# Tuning an antibody against a phage head-tail connector protein

The target was a phage gp6-like head-tail connector protein from Lactobacillales: MTEQEKVDLLPIFKERMHIFHDSEDDNLKAIIEGSKSEIKRMTGSDDLNIIGIRELVLERSRYVYNDSVEFFEDNFQAQILGMSAVISETEVTGDESVSTPEDK

The starting binder was an antibody Fv: VH: EVQLVQSGAEVKKPGASVKVSCKASGYIFLDYNIHWVRQAPGQGLEWIGGINIWLNETIYRRKFQGRVTMTADTSTSTVYMELSSLRSEDTAVYYCARSMKGRFYYWGQGTLVTVSS VL: DVQVTQSPSSLSASVGDRVTITCRSSQSLTDSDGLKKLSWYLHKPGKAPQLLIYEASNRASGVPDRFSGSGSGTDFTLTISSLQPEDFATYYCMQRLDRVITFGQGTKVEIK

Folding the sequences together gives this model.
């Protein structure tokens, strides 16, 4: 029985960012969850099993961590648009039900 | 499964350079850093440095600063370590290893580099 | 740089013996979160190093329970509770308090 895919990005994000301690974990979790919400709003998906979505969540989280998130959308516009197109083609049911995240 | 496969043995003259490759598979290449460790004959393990592939940043042990360069090719999932101005004391087996939470669980098979006149 | 020094440099023991190796660092390896930035590796000629213990006391996957680690601050110990023929190797402690990594000089364990 395949459990619902639970991808925990915190360990991965810490490894990619060279964060060797646990003292920021609550803050990092909040950053990652906010990024999942924003990527879902922009592309229609927060499914971390989709590699493109996963990378966008990690990249946005890096921008938030580095106090640079206002530059993220412009710098990743092509990837965001490309993923939005792919997600639209693969979704059978209305993406509108997931396009208004409450964490805004 | 995670694998790190290194290039074959090299024989070099003093003053030359060597470039050892480490091809990664079985995981998302950008997720983890790669470090290099060597062992010269009769000596212990010696850390050379590491590369953060996602950030494209390197850190080298001070002893090797200026002689070592680490690079990555994401299209082939391969890390390279180049050591220049080779000396006989650089004769060693060179290992790549994947860093996870400050430790090395996955290692390459090792590459013997021999520097002789 | 943080230095780590192992003791002894070598030892000989019989199958079934309890073996203890120590590692001392030049500064505390316990970070502000209480994580102990010390690991132990086994290395045999012709093979890649093998992680045994991480964060001072946690056994890596696939490592037999005869291997255990302890310690804090600057003093750490690797114990093999009942030495087996396959345990002859050189053992290394490794510190990673920050970005620079240091190995101990190694302890060669020879089986009689």

The site ran along a target helix from Pro11 to Met17 and into a loop from His18 to Ser23, with Arg54, Leu58, Glu59 and Arg62 contributed by another helical stretch. VH covered the helices and His18, while VL met the loop from Phe20 onward.

All structures and binding outcomes here were computed, not measured. Numbering is sequential along each chain. Antibody residues are marked VH or VL, and unmarked residues belong to the target. Each mutant was compared with the parent sequence, meaning the best design up to that point.

## CDR-L1 beside Asp22

Applied to the starting binder, VL L35K was predicted to be beneficial for binding. The leucine had only grazed Asp22, whereas the lysine formed a salt bridge with it. Placing a positive charge beside this acidic loop residue probably outweighed the accompanying loss of contact between VL Arg96 and Phe20. The mutant became the parent sequence.

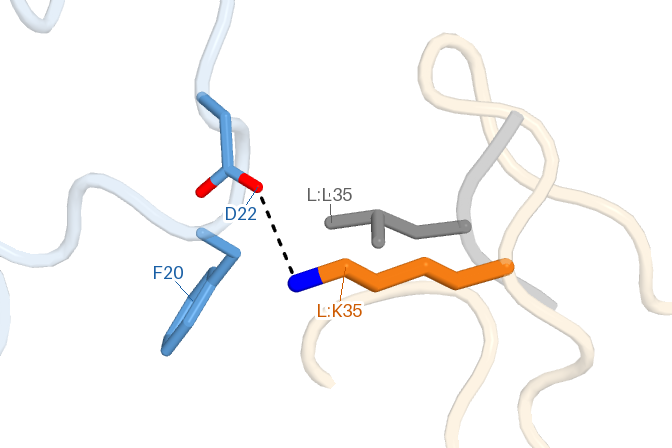
VL L35K is shown with the old side chain in gray, the new one in orange, and target residues Phe20 and Asp22 in blue. Dashes in these pictures mark polar contacts in a single prediction; the text goes by what most predictions agree on, which may be fewer bonds.

## CDR-H1 near Arg16 and Arg54

With VH L30T, affinity was expected to fall sharply. The leucine had made only glancing contact with Arg16 and Glu55, yet the threonine mutant could not be placed reliably on the target. Such slight contacts do not explain so large an effect, though a side chain that branches close to the backbone may have altered the shape of CDR-H1.

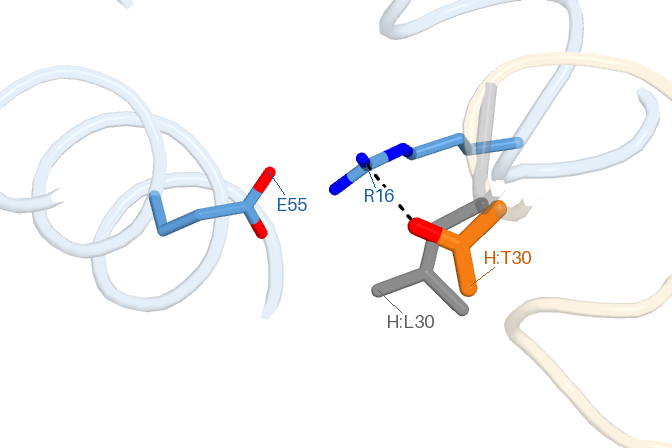
VH L30T is shown beside the target's Arg16 and Glu55.

VH I28W rendered the binder much less potent in the predictions. The isoleucine had rested against Arg54, whose long side chain offers some nonpolar surface. With tryptophan, no convincing bound arrangement emerged, perhaps because the double ring was too bulky for that spot.

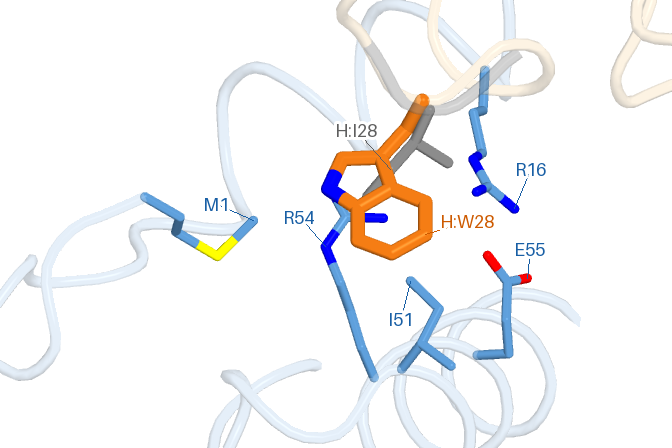
VH I28W is laid onto the parent's pose, with target residues including Arg16, Ile51, Arg54 and Glu55.

The computed outcome of VH L30E was a loss of binding. The glutamate hydrogen-bonded to Arg16 through its backbone, but its charge found no salt bridge. Elsewhere, VL Arg96 regained contact with Phe20 and VH Asn33 lost its hydrogen bond to His18. An unpaired acid near Glu55 may have been less comfortable than the neutral leucine.

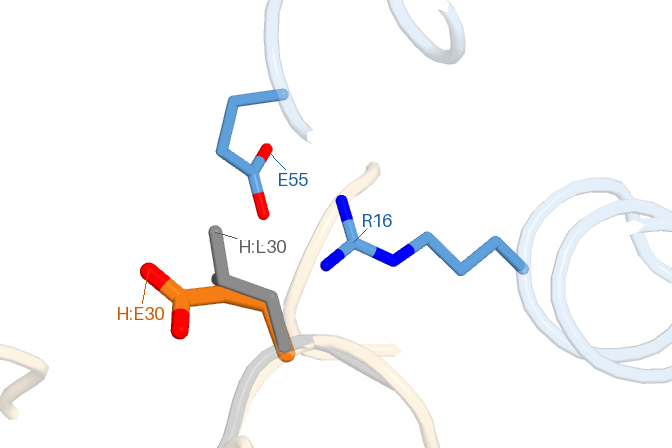
VH L30E appears with Arg16 and Glu55 of the target.

## Aspartates in CDR-L1 and CDR-H1

VL D31F was predicted to be detrimental to binding. The aspartate had scarcely reached Phe20, while the phenylalanine lay against His21, and VL Arg96 again met Phe20. These added contacts do not account for the decline. One possibility is that the aspartate suited the shape or water exposure of CDR-L1 better than an aromatic ring did.

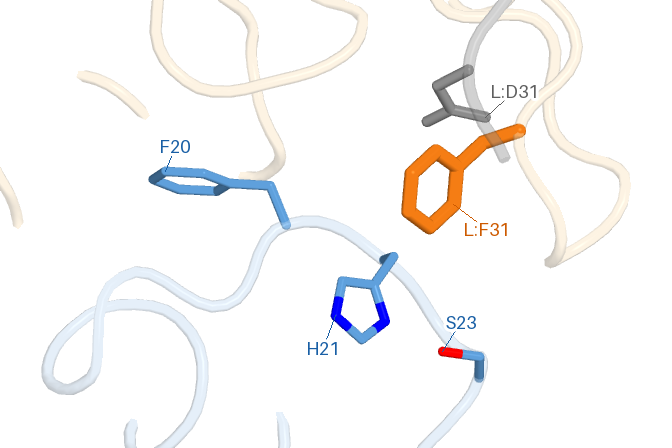
VL D31F is shown near the target's Phe20, His21 and Ser23.

With VH D31F, modelled affinity dropped steeply. This aspartate had touched Ile12 and formed salt bridges with both Arg16 and Arg54, linking the binder to both helical parts of the site. The mutant had no dependable position on the target. Phenylalanine cannot balance either arginine's charge, which probably explains much of the damage.

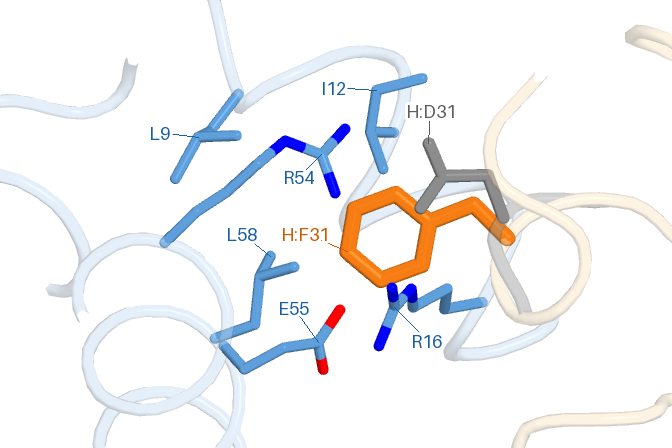
VH D31F is laid onto the parent's pose, among target residues including Ile12, Arg16 and Arg54.

## CDR-H2 against the helices

VH W54Q left the binder far less potent, according to the prediction. The tryptophan had nestled among Phe13, Arg16, Met17, Leu58, Glu59 and Arg62, also donating a hydrogen bond to Glu59. No trustworthy complex was obtained with glutamine. An amide can donate a hydrogen bond too, but it presumably could not replace the broad surface of the indole ring.

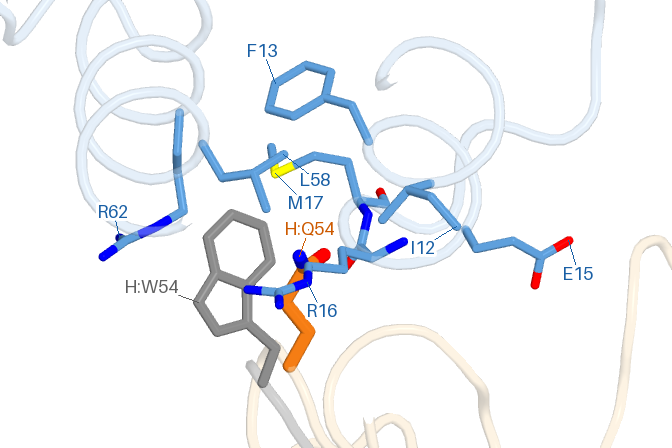
VH W54Q is laid onto the parent's pose, with target residues including Phe13, Arg16, Met17, Leu58 and Arg62.

## Along the target loop, from Asp22 to His18

The predicted result of VL D33K was a large loss of binding. The aspartate had contacted His21 and Asp22 and hydrogen-bonded to the Asp22 backbone, despite the two acids' like charges. Lysine kept a contact with Asp22 but made no salt bridge, and the one from VL Lys35 disappeared.

Contacts shifted across VH as well: VH Ile28 left Arg54, VH Met100 met Pro11, and the partners of Glu15 changed. A second lysine so near VL Lys35 may have unsettled the way the whole antibody sat.

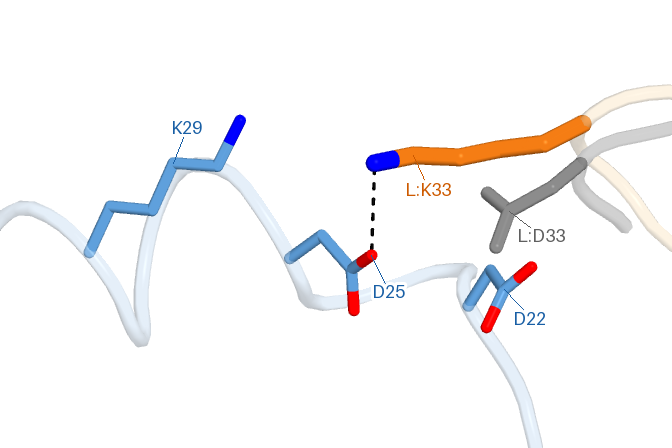
VL D33K is shown with the parent binder laid onto the new pose, near the target's Asp22, Asp25 and Lys29.

Applied to the same parent sequence, VH N52I was predicted to be highly beneficial. The CDR-H2 asparagine had lain against His18 and hydrogen-bonded to both that residue and the Arg16 backbone. Isoleucine kept only the packing. Meanwhile, VH Asn33 switched its hydrogen bond from His18 to the Glu15 backbone, and VL Arg96 formed one with His18.

A nonpolar side chain may have fitted the histidine ring better while letting neighbouring polar groups find better partners. This change joined VL L35K in the parent sequence.

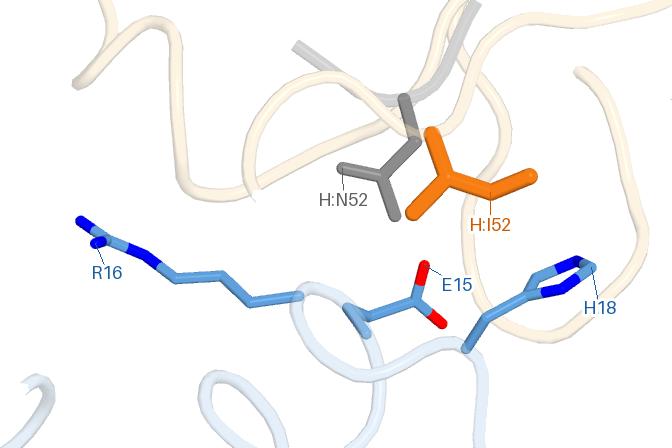
VH N52I is shown with the target's Glu15, Arg16 and His18.

## The VH loops around Glu15 and Met17

With VH K101L, affinity was expected to increase. The CDR-H3 lysine had offered just a backbone hydrogen bond to Glu15. Leucine preserved that bond and also settled against Pro11, Lys14 and Glu15, probably exploiting the proline ring and the carbon stems of the two charged residues. VH Tyr32 lost contact with Glu15, but VH Asn33 gained packing and further hydrogen bonds there. The change was carried forward.

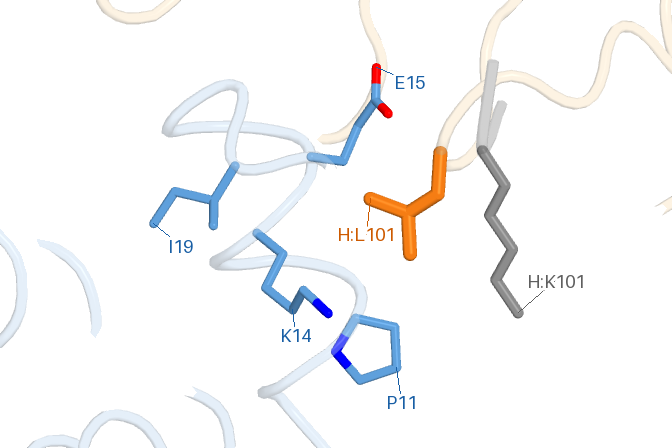
VH K101L appears beside the target's Pro11, Lys14, Glu15 and Ile19.

VH W54F made the modelled binder much less potent. Phenylalanine still touched Arg16, Met17, Glu59 and Arg62, but it no longer reached Phe13 or Leu58 and could not hydrogen-bond to Glu59. Together with the glutamine mutant, this suggested that neither an aromatic ring nor a hydrogen bond donor was enough alone. Tryptophan supplied both, with greater reach.

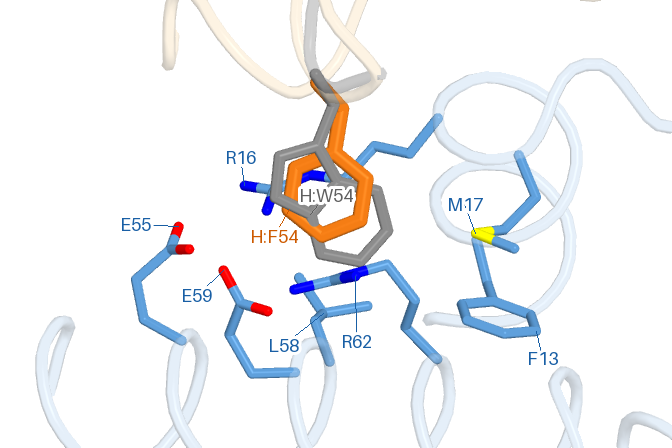
VH W54F is shown among target residues including Phe13, Met17, Leu58, Glu59 and Arg62.

The computed outcome of VH G102H was no real change in binding. The CDR-H3 glycine had only skirted Glu15, whereas histidine hydrogen-bonded to His18 and leaned on Phe20. VL Arg96 gained a hydrogen bond to the Phe20 backbone, but VH Leu101 lost contact with Pro11. The gains and costs may have cancelled, and the parent sequence kept its glycine.

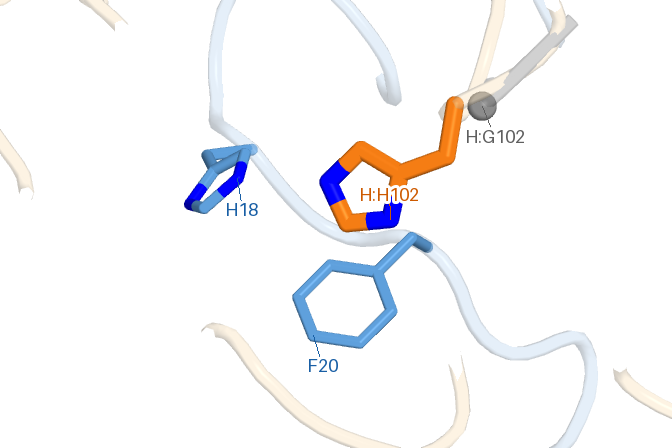
VH G102H is shown with His18 and Phe20 of the target.

VH N33Y was predicted to be strongly detrimental. By this stage, the CDR-H1 asparagine sat snugly against Glu15, with hydrogen bonds to both its backbone and its side chain. The tyrosine mutant yielded no reliable binding geometry. Its large ring probably could not fit where the compact amide had been or reproduce those short-range bonds.

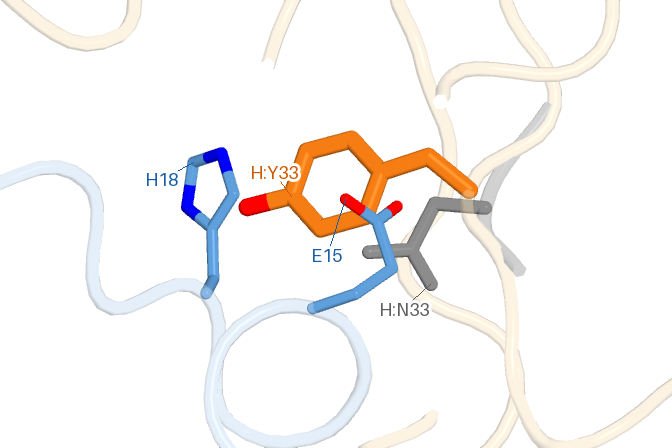
VH N33Y is laid onto the parent's pose beside the target's Glu15 and His18.

## The VL loops facing Phe20 to Ser23

With VL D33G, predicted affinity stayed about the same. The aspartate had contacted Asp22 and Ser23 and hydrogen-bonded to their backbones, while glycine merely brushed Ser23. Relief from repulsion with Asp22 may have offset the lost bonds. Although the parent sequence had changed since VL D33K, this suggested that the earlier penalty came more from adding lysine than from removing aspartate. The glycine was not adopted.

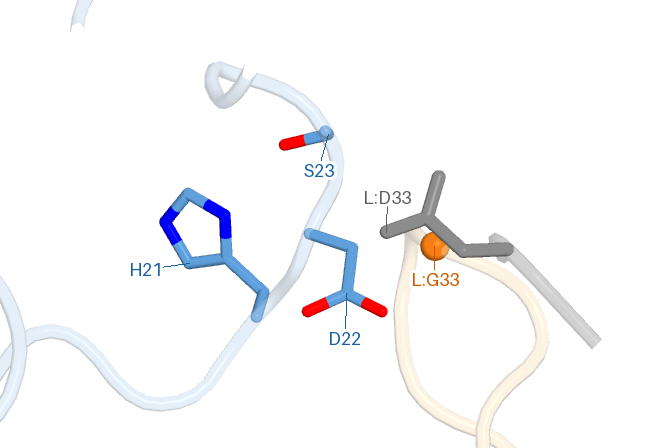
VL D33G appears alongside the target's His21, Asp22 and Ser23.

VL L97I rendered the binder neither more nor less potent in the prediction. The CDR-L3 leucine had been at the fringe of Phe20, and isoleucine made no consistent target contact. Exchanging similar side chains at the margin apparently mattered little, and leucine stayed.

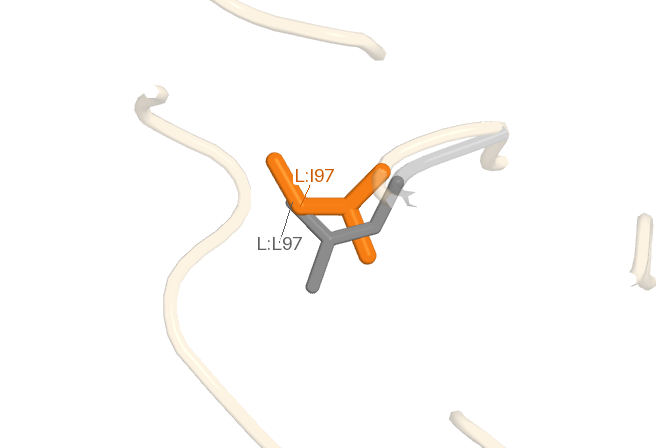
VL L97I is shown with no target residue close enough to be drawn.

## CDR-H1 beside Glu55

The modelled result of VH L30W was a loss of binding. Tryptophan added a hydrogen bond to Glu55 where leucine had hardly touched Arg16, so the contacts alone do not explain it. Threonine, glutamate and tryptophan had all fared worse than leucine, hinting that it supported CDR-H1 in a way its target contacts did not reveal.

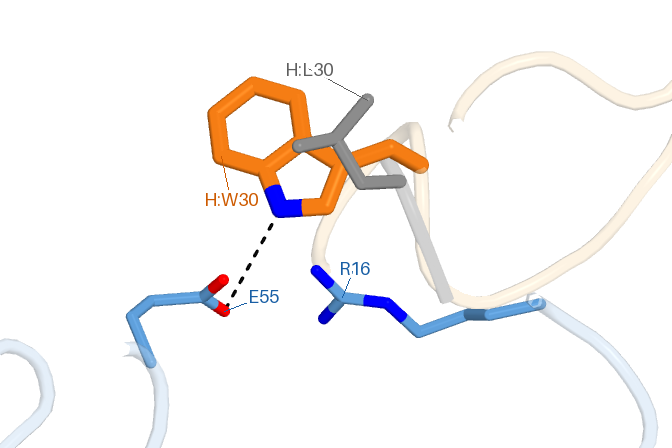
VH L30W is shown near Arg16 and Glu55 of the target.

## The interface as a whole

The best design combined VL L35K, VH N52I and VH K101L. It had a confidently modelled interface and was predicted to bind far better than the starting antibody.

Its sequence was: VH: EVQLVQSGAEVKKPGASVKVSCKASGYIFLDYNIHWVRQAPGQGLEWIGGIIIWLNETIYRRKFQGRVTMTADTSTSTVYMELSSLRSEDTAVYYCARSMLGRFYYWGQGTLVTVSS VL: DVQVTQSPSSLSASVGDRVTITCRSSQSLTDSDGKKKLSWYLHKPGKAPQLLIYEASNRASGVPDRFSGSGSGTDFTLTISSLQPEDFATYYCMQRLDRVITFGQGTKVEIK

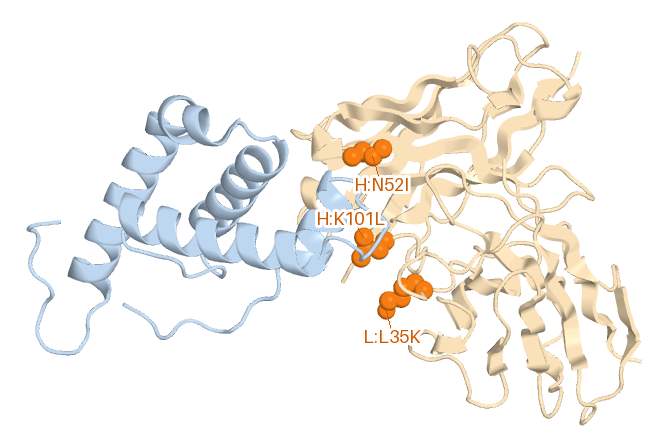
The final complex is shown with the target in pale blue, the binder in pale orange, and the side chains that differ from the start as orange spheres.

On the target's helices, the predictions favored an acid at VH 31 to pair with Arg16 and Arg54, and a tryptophan at VH 54 to reach Phe13 and Leu58 while hydrogen-bonding to Glu59. Around Glu15, they favored a compact, hydrogen-bonding asparagine at VH 33 and a nonpolar leucine at VH 101.

Along the target loop, they favored isoleucine at VH 52 against His18 and a positive charge at VL 35 opposite Asp22. VL Lys37, VL Arg96 and VL Arg99 added contacts with His18 or Phe20, although none of them was varied. There was room for glycine at VL 33, isoleucine at VL 97 or histidine at VH 102, without a predicted gain.

The predictions argued against smaller side chains at VH 54, lysine at VL 33, and bulky aromatics at VH 28, VH 31, VH 33 or VL 31. They also favored keeping leucine at VH 30, however little of the target it touched.